# Editing a nanobody against a Serratia DUF1380 protein

The starting design is a 119-residue nanobody set against a largely helical DUF1380 domain-containing protein from Serratia.

Target: MFGSVKDVCAELFREYGSDEPITVLIWDAHAVRYFAQQWNPNDGDVLAILETIGCSDIEDYQRYGINQQYIQDAMTKIADSRSRTRQVEVSASALEAVLHLAAEALDSNDLETMDDDTARKHYAIEALLAALHP

Starting nanobody: EVQLVESGGGLVQPGGSLRLSCAASGRTFSRLVMGWFRQAPGQEREFVALIGRSGAVTDYSDSAKGRFTISRDNAKNTVYLQMNSLKPEDTGVYFCAAGKSSSLKGKYWGQGTQVTVSS

Backbone model:
């Protein structure tokens, strides 16, 4: 389970009988920050890790637990996603010149036979050209 | 229970784009991890992408990274898959899936939408 205290409490009442004995182990933002301190997580990272923990399969939790390797893997995924979505400001004329060279390098590729990496490059070039020439 | 209905499939040329939608019925959409899987003829169903309850956590297959984007709108109970730079190897039936955990194993499936990438 993951969410606000209100939402988690509501979910517990939906999932369990009111007299049903259960044990609840809590991961909160403070615990996540402590275990992830060497990566210096921001507030968004802490929430993403909490969501990852709360959406894990119970069998995986029981078998492997939540340890430093788990937190490292979660931070690696967050860092990869951030790197792929990072924004930069560049000169439109410089970008256009670079994109023309890149497009010439890909013009001979067959769209029906390109591999995943070539397809990513083709999309990136098309998307940037579209942004320069709306 | 949850019912899932995919739409947005079709025929597209190589290098083209499609946007798939999955409309969920039921009250629990915001409590579900959502995902997309695909199945080519004669192949097993394979993972494409998933998105966590809030939309902040995503994961992609190696073939989807950099070309596909999963997103969700909890107000509209809908999950999306934006597919760009499509190749013939992306051809298949695309299924929406929902579950309480990121495994998405064996919970709720849509009936699928056909995507065909061909000249």
């Amino acid at each position: 389970m993951f969410g606000s205290v209100k939402d988690v409490c509501a979910e517990l009442f939906r999932e369990y009988g009111s007299d049903e004995p259960i044990t609840v182990l809590i991961w909160d933002a403070h615990a996540v920050r402590y275990f992830a301190q060497q990566w210096n997580p921001n507030d968004g990272d802490v929430l993403a890790i909490l969501e990852t923990i709360g959406c894990s399969d119970i069998e995986d939790y029981q078998r492997y637990g939540i340890n430093q390797q788990y937190i490292q893997d979660a931070m690696t995924k967050i860092a990869d996603s951030r790197s792929r979505t990072r924004q930069v400001e560049v000169s439109a004329s410089a970008l256009e010149a670079v994109l023309h060279l890149a497009a010439e390098a890909l013009d001979s590729n067959d769209l029906e036979t390109m591999d995943d990496d070539t397809a990513r490059k083709h999309y990136a070039i098309e998307a940037l050209l579209a942004a320069l020439h709306p | 229970e949850v019912q899932l209905v995919e739409s947005g499939g079709g025929l597209v040329q190589p290098g083209g784009s499609l946007r798939l939608s999955c409309a969920a019925s039921g009250r629990t959409f915001s409590r579900l991890v959502m995902g997309w899987f695909r199945q080519a003829p004669g192949q097993e169903r394979e993972f494409v992408a998933l998105i966590g309850r809030s939309g902040a956590v995503t994961d992609y297959s190696d073939s989807a990274k950099g070309r596909f984007t999963i997103s969700r709108d909890n107000a509209k109970n809908t999950v999306y898959l934006q597919m760009n730079s499509l190749k013939p190897e992306d051809t298949g039936v695309y299924f929406c899936a929902a579950g309480k955990s990121s495994s998405l194993k064996g919970k709720y499936w849509g009936q699928g939408t056909q995507v065909t990438v061909s000249s």

Numbering runs sequentially along each chain, with no antibody scheme. All structures and changes in binding here are computed rather than measured.

The binder's CDR2 loop sits by target Glu51 and Lys77, CDR3 hydrogen-bonds to target Asp57, and all three loops touch target Cys55. The framework meets a separate patch, from target Leu111 to Tyr123. Each variant is built on the best design so far, the incumbent.

## 1. V33D/D59E

Q: Does V33D/D59E compromise recognition of the target?

A: Yes, predicted recognition suffers badly. In the incumbent, binder Val33 rests against target Cys55, and binder Asp59 forms a salt bridge with target Lys77. The variant has no reliable pose. Burying a charge at position 33 may be costly, but either edit could be responsible.

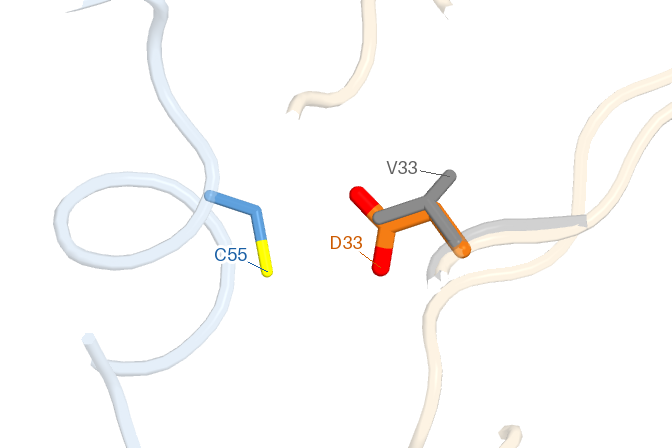
V33D beside target Cys55, laid onto the earlier pose, with the old side chain gray, the new one orange and the target blue. These views use one predicted model apiece and draw its polar contacts as dashes; the text goes by what most predictions agree on, which may be fewer bonds.

## 2. G52W/A56S/D59N/S103R

Q: Would G52W/A56S/D59N/S103R tighten or loosen the grip on the target?

A: Loosen it greatly, by prediction. Binder Gly52 and Ala56 only graze target Glu51, but the other edits replace the partners of target Lys77 and Asp57. No trustworthy pose emerges to show what the new side chains do.

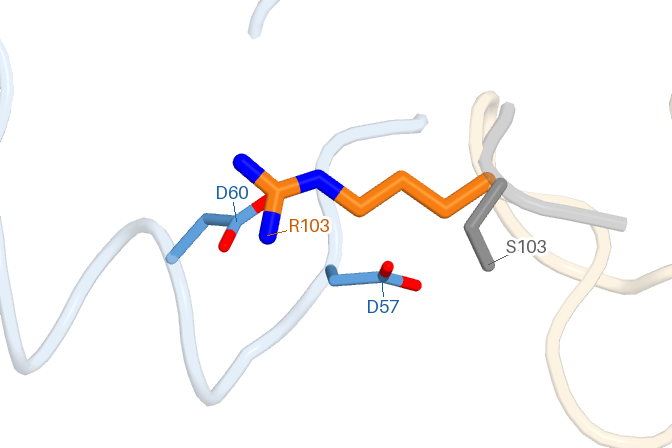
S103R laid onto the earlier pose, near target Asp57 and Asp60.

## 3. R31V/G52L/D59W/S102K

Q: Does the R31V/G52L/D59W/S102K variant outperform the incumbent at binding?

A: Yes, it is predicted to, and it becomes the incumbent. Binder Val31 removes a positive charge beside target Arg14 and touches target Glu11. Binder Leu52 fills space against target Glu51 and Cys55, while binder Trp59 trades a salt bridge for packing against target Thr52 and Lys77. Binder Lys102 keeps the backbone bond to target Cys55 and adds packing there and at Ser56. Fuller packing and less repulsion probably help, though no edit is isolated.

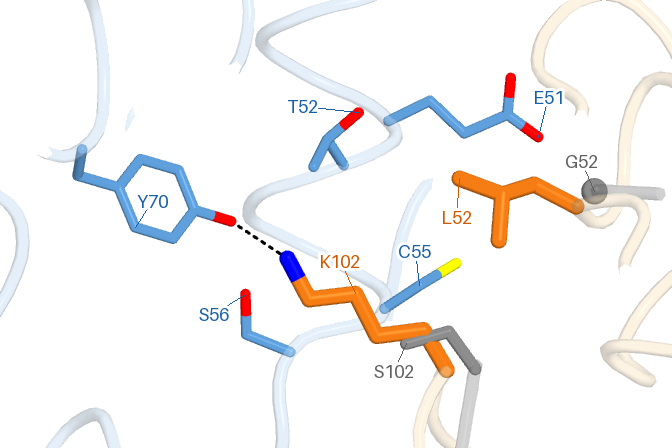
S102K and G52L among target Glu51, Thr52, Cys55, Ser56 and Tyr70.

## 4. V57G/S101D

Q: Does V57G/S101D weaken the interaction between binder and target?

A: Yes, the modelled interaction weakens. Binder Gly57 gives up valine's contact with target Ala48. Binder Asp101 loses serine's hydrogen bond to target Asp57 and sets acid against acid. Both changes plausibly hurt.

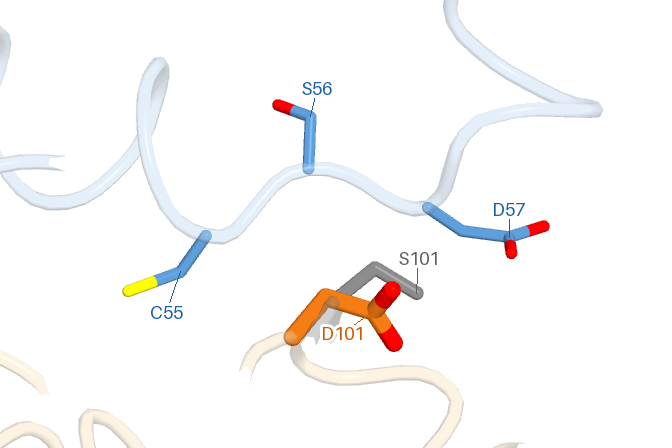
S101D beside target Cys55, Ser56 and Asp57.

## 5. L52N/R53W

Q: Which bin fits L52N/R53W: stronger binder, weaker binder or no change?

A: A much weaker predicted binder. The edits replace binder Leu52, which covers target Glu51 and Cys55, and binder Arg53, which bonds to target Glu11 and the Phe2 backbone. The variant cannot be placed with confidence, so its contacts are unknown.

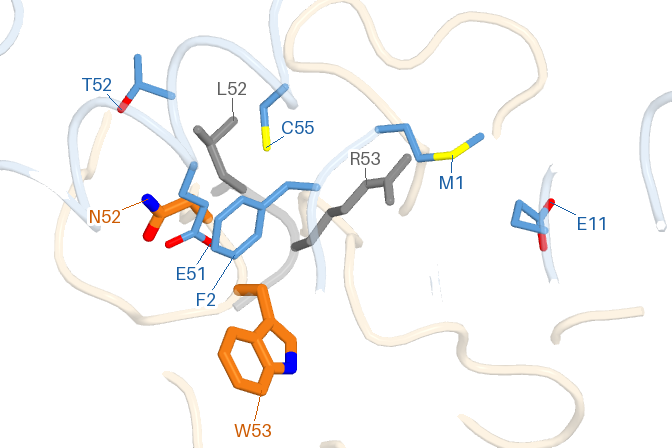
R53W and L52N with target Phe2, Glu11, Glu51 and Cys55.

## 6. S54H

Q: Does the S54H variant bind less well than the incumbent?

A: Yes, it is expected to bind far less well. Binder Ser54 holds target Glu51 through both backbone and hydroxyl. Histidine alone leaves no dependable pose, suggesting that its ring does not fit where the small serine does.

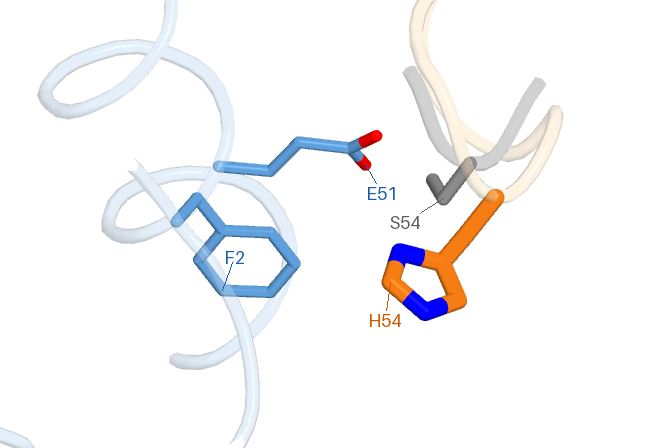
S54H near target Phe2 and Glu51.

## 7. R53L/S101T

Q: Does R53L/S101T compromise recognition?

A: No, predicted recognition improves, and both edits carry forward. Binder Leu53 gives up arginine's salt bridge to target Glu11 but lies against target Phe2 and Cys55, and binder Arg27 takes over the bridge. Binder Thr101 keeps the hydrogen bond to target Asp57 while adding contact with target Cys55 and Ser56. The pair seems to gain nonpolar packing at little polar cost.

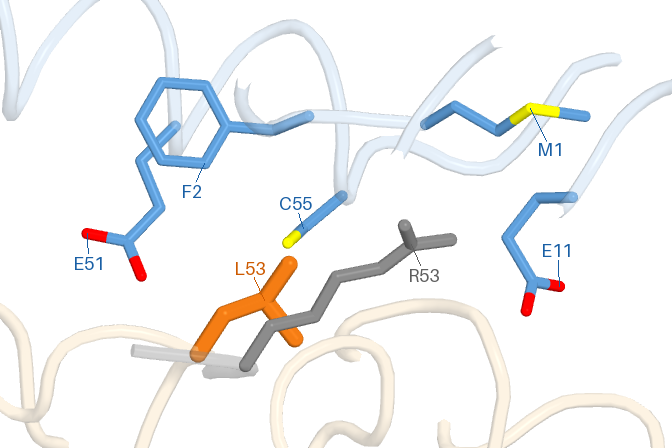
R53L among target Met1, Phe2, Glu11, Glu51 and Cys55.

## 8. L52R

Q: Would L52R tighten or loosen the grip?

A: Loosen it sharply, in the prediction. Binder Leu52 lies against target Glu51 and Cys55, and arginine yields no convincing pose. Despite the nearby acid, this spot appears to suit a compact hydrophobic group better than a long, charged one.

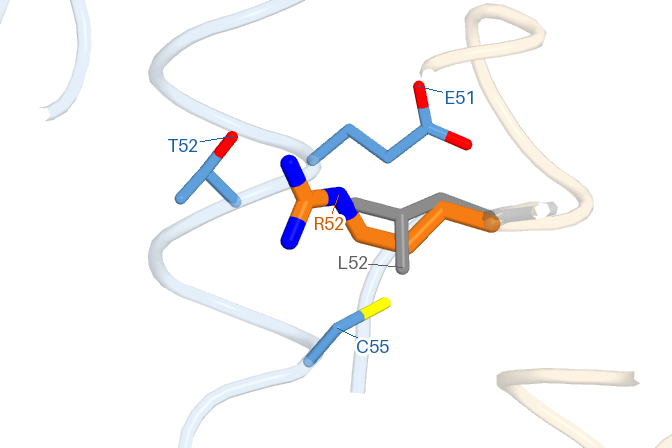
L52R laid onto the earlier pose, by target Glu51, Thr52 and Cys55.

## 9. K105E

Q: Does the K105E variant outperform the incumbent?

A: No, they are predicted to bind about alike, and the incumbent stays. Binder Lys105 pairs with target Glu59, whereas glutamate faces like charges at target Asp57 and Glu59. The bridge may be worth little, or contacts shifting elsewhere may offset its loss.

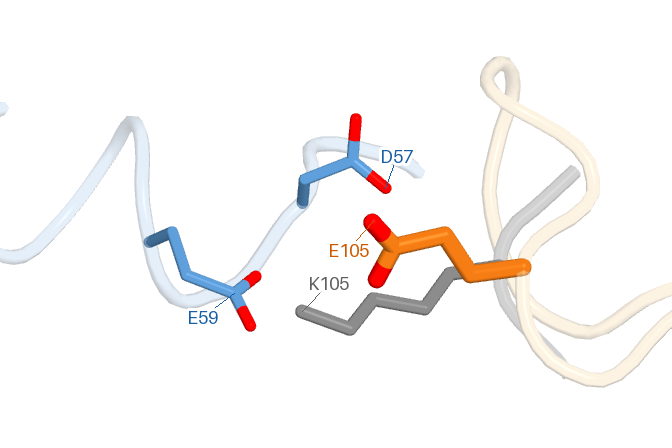
K105E near target Asp57 and Glu59.

## 10. V31R/K102N

Q: Does V31R/K102N weaken the interaction?

A: No, the computed interaction is essentially unaffected, and neither edit is kept. Binder Arg31 gains a salt bridge to target Glu11 and a hydrogen bond to the target's Phe2 backbone, without net benefit. Binder Asn102 retains the backbone bond to target Cys55, as serine and lysine do.

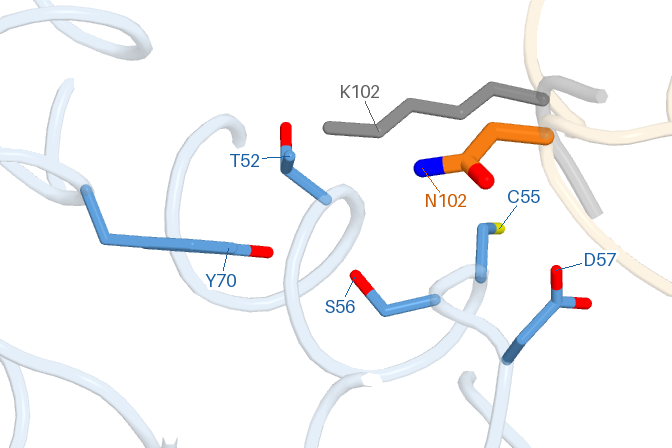
K102N with target Thr52, Cys55, Ser56, Asp57 and Tyr70.

## 11. V57W

Q: Where does V57W belong: stronger binder, weaker binder or no change?

A: Stronger binder, by prediction, and the new incumbent. Binder Val57 touches target Lys77, whereas tryptophan spans target Ala48, Glu51, Thr52, Ala74, Lys77 and Ile78 and hydrogen-bonds to the Ala48 backbone. This lone edit earns the credit, probably because its large ring fills a groove between helices. Binder Lys102 also gains hydrogen bonding to target Thr52.

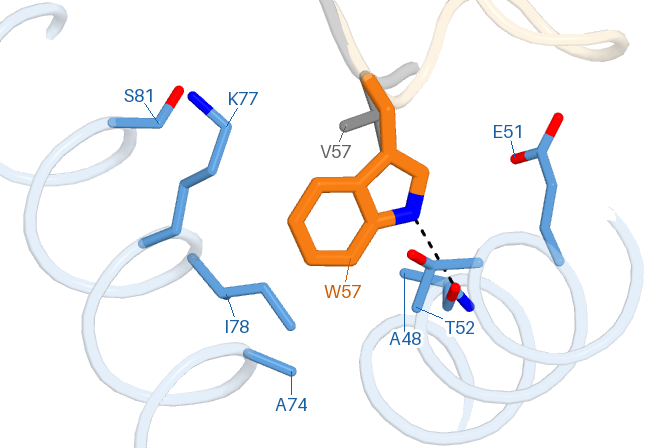
V57W among target Ala48, Glu51, Thr52, Ala74, Lys77 and Ile78.

## 12. L52F/A56P

Q: Does the L52F/A56P variant bind less well than the incumbent?

A: Yes, predicted binding drops. Binder Phe52 touches the same residues as leucine, and binder Pro56 reaches target Ile78 and Ser81, but binder Leu53 loses target Cys55. The larger ring or the rigid proline may shift CDR2, though the contacts do not settle it.

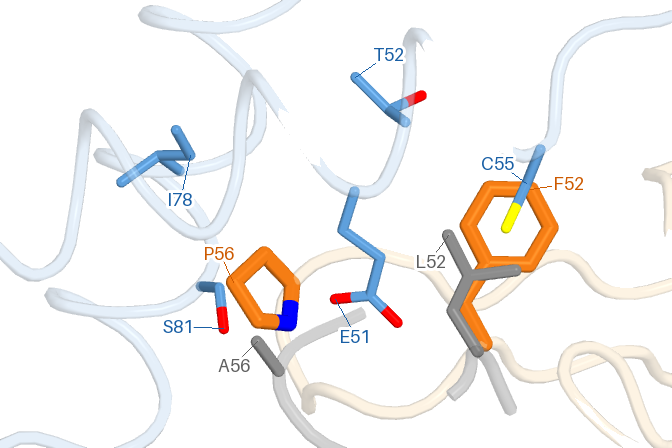
L52F and A56P with target Glu51, Thr52, Cys55, Ile78 and Ser81.

## 13. L52N/S103I

Q: Does L52N/S103I compromise recognition?

A: Yes, modelled recognition is severely compromised. The binder loses Leu52, which covers target Glu51, Thr52 and Cys55, and its Ser103 hydroxyl, which bonds to target Asp57. Either loss could explain why no credible pose is found.

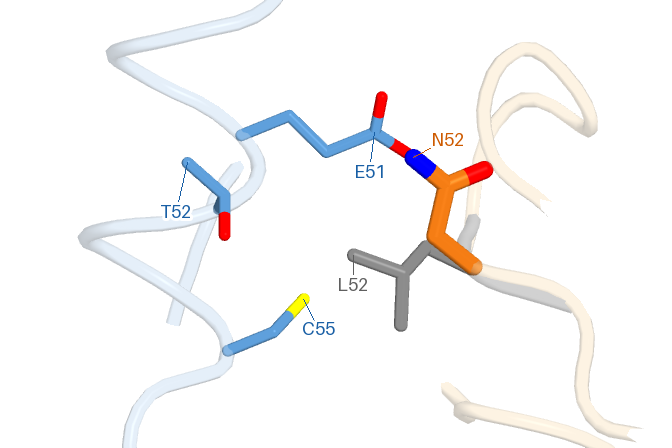
L52N laid onto the earlier pose, by target Glu51, Thr52 and Cys55.

## 14. S30N/L53Y/W57F/T101I

Q: Would S30N/L53Y/W57F/T101I tighten or loosen the grip?

A: The predicted grip is far looser. Binder Tyr53 lacks leucine's packing against target Phe2 and Cys55. Binder Phe57 stays in the groove but cannot hydrogen-bond to target Ala48, and binder Ile101 has no hydroxyl for target Asp57. Binder position 30 remains peripheral, so those other losses are the likelier causes.

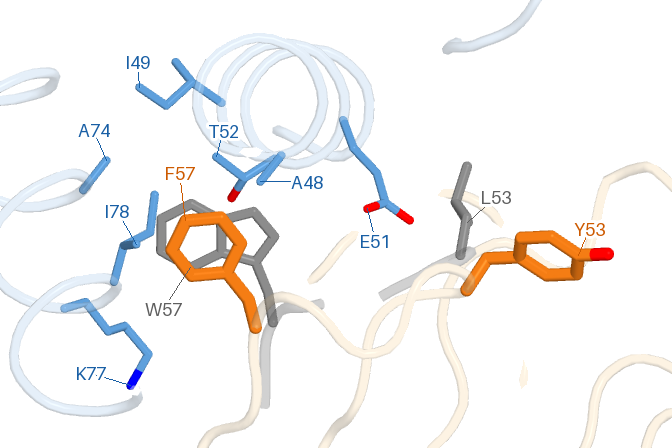
W57F and L53Y with target Ala48, Glu51, Thr52, Ala74, Lys77 and Ile78.

## 15. T28A/V31A/S54D/S103A

Q: Does the T28A/V31A/S54D/S103A variant outperform the incumbent?

A: No, it is predicted to underperform. Binder Asp54 and Ala103 keep their backbone bonds to target Glu51 and Asp57, respectively, but lose the side-chain bonds, and the new acid probably repels Glu51. Binder Ala31 hardly reaches target Glu11, which valine touches, while binder position 28 is marginal either way.

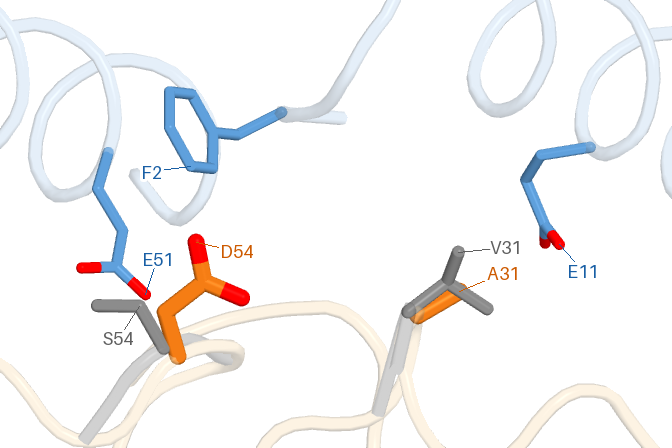
S54D and V31A near target Phe2, Glu11 and Glu51.

## 16. V33K/S103F

Q: Does V33K/S103F weaken the interaction?

A: Yes, the predicted interaction weakens greatly. A charge replaces binder Val33 beside target Cys55, and a bulky ring replaces binder Ser103 beside target Asp57. Both look like poor matches, but the pose is too uncertain to confirm that.

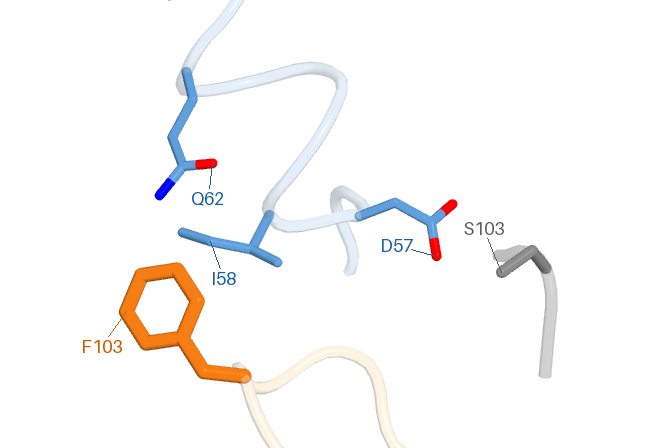
S103F laid onto the earlier pose, near target Asp57, Ile58 and Gln62.

## What this target wants

The best design is variant 11, which carries R31V/G52L/R53L/V57W/D59W/S101T/S102K. It is predicted to bind far better than the start, with a confidently modelled interface.

Final nanobody: EVQLVESGGGLVQPGGSLRLSCAASGRTFSVLVMGWFRQAPGQEREFVALILLSGAWTWYSDSAKGRFTISRDNAKNTVYLQMNSLKPEDTGVYFCAAGKTKSLKGKYWGQGTQVTVSS

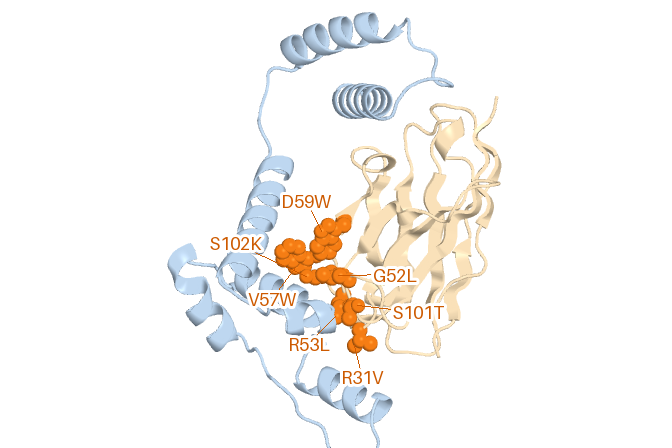
The final complex, with the target pale blue, the binder pale orange and side chains that differ from the start as orange spheres.

The predictions favor a hydrophobic center: binder Val33, Leu52 and Leu53 around target Cys55, binder Trp57 between target Ala48 and Ile78, and binder Trp59 against target Lys77. Single edits support Leu52 and Trp57, while evidence for the rest comes from combinations.

Around that center, they favor small hydroxyl side chains facing acids: binder Ser54 at target Glu51, and binder Thr101 and Ser103 at target Asp57. Binder position 102 bonds to target Cys55 through its backbone and, like positions 31 and 105, tolerates some change. The framework contacts largely persist but are untested by edits.

On the binder, the predictions argue against arginine at 52 and histidine at 54. With less certainty, they also disfavor charge at 33, asparagine or aromatics at 52, aromatics at 53, acids at 54 or 101, and bulk at 103.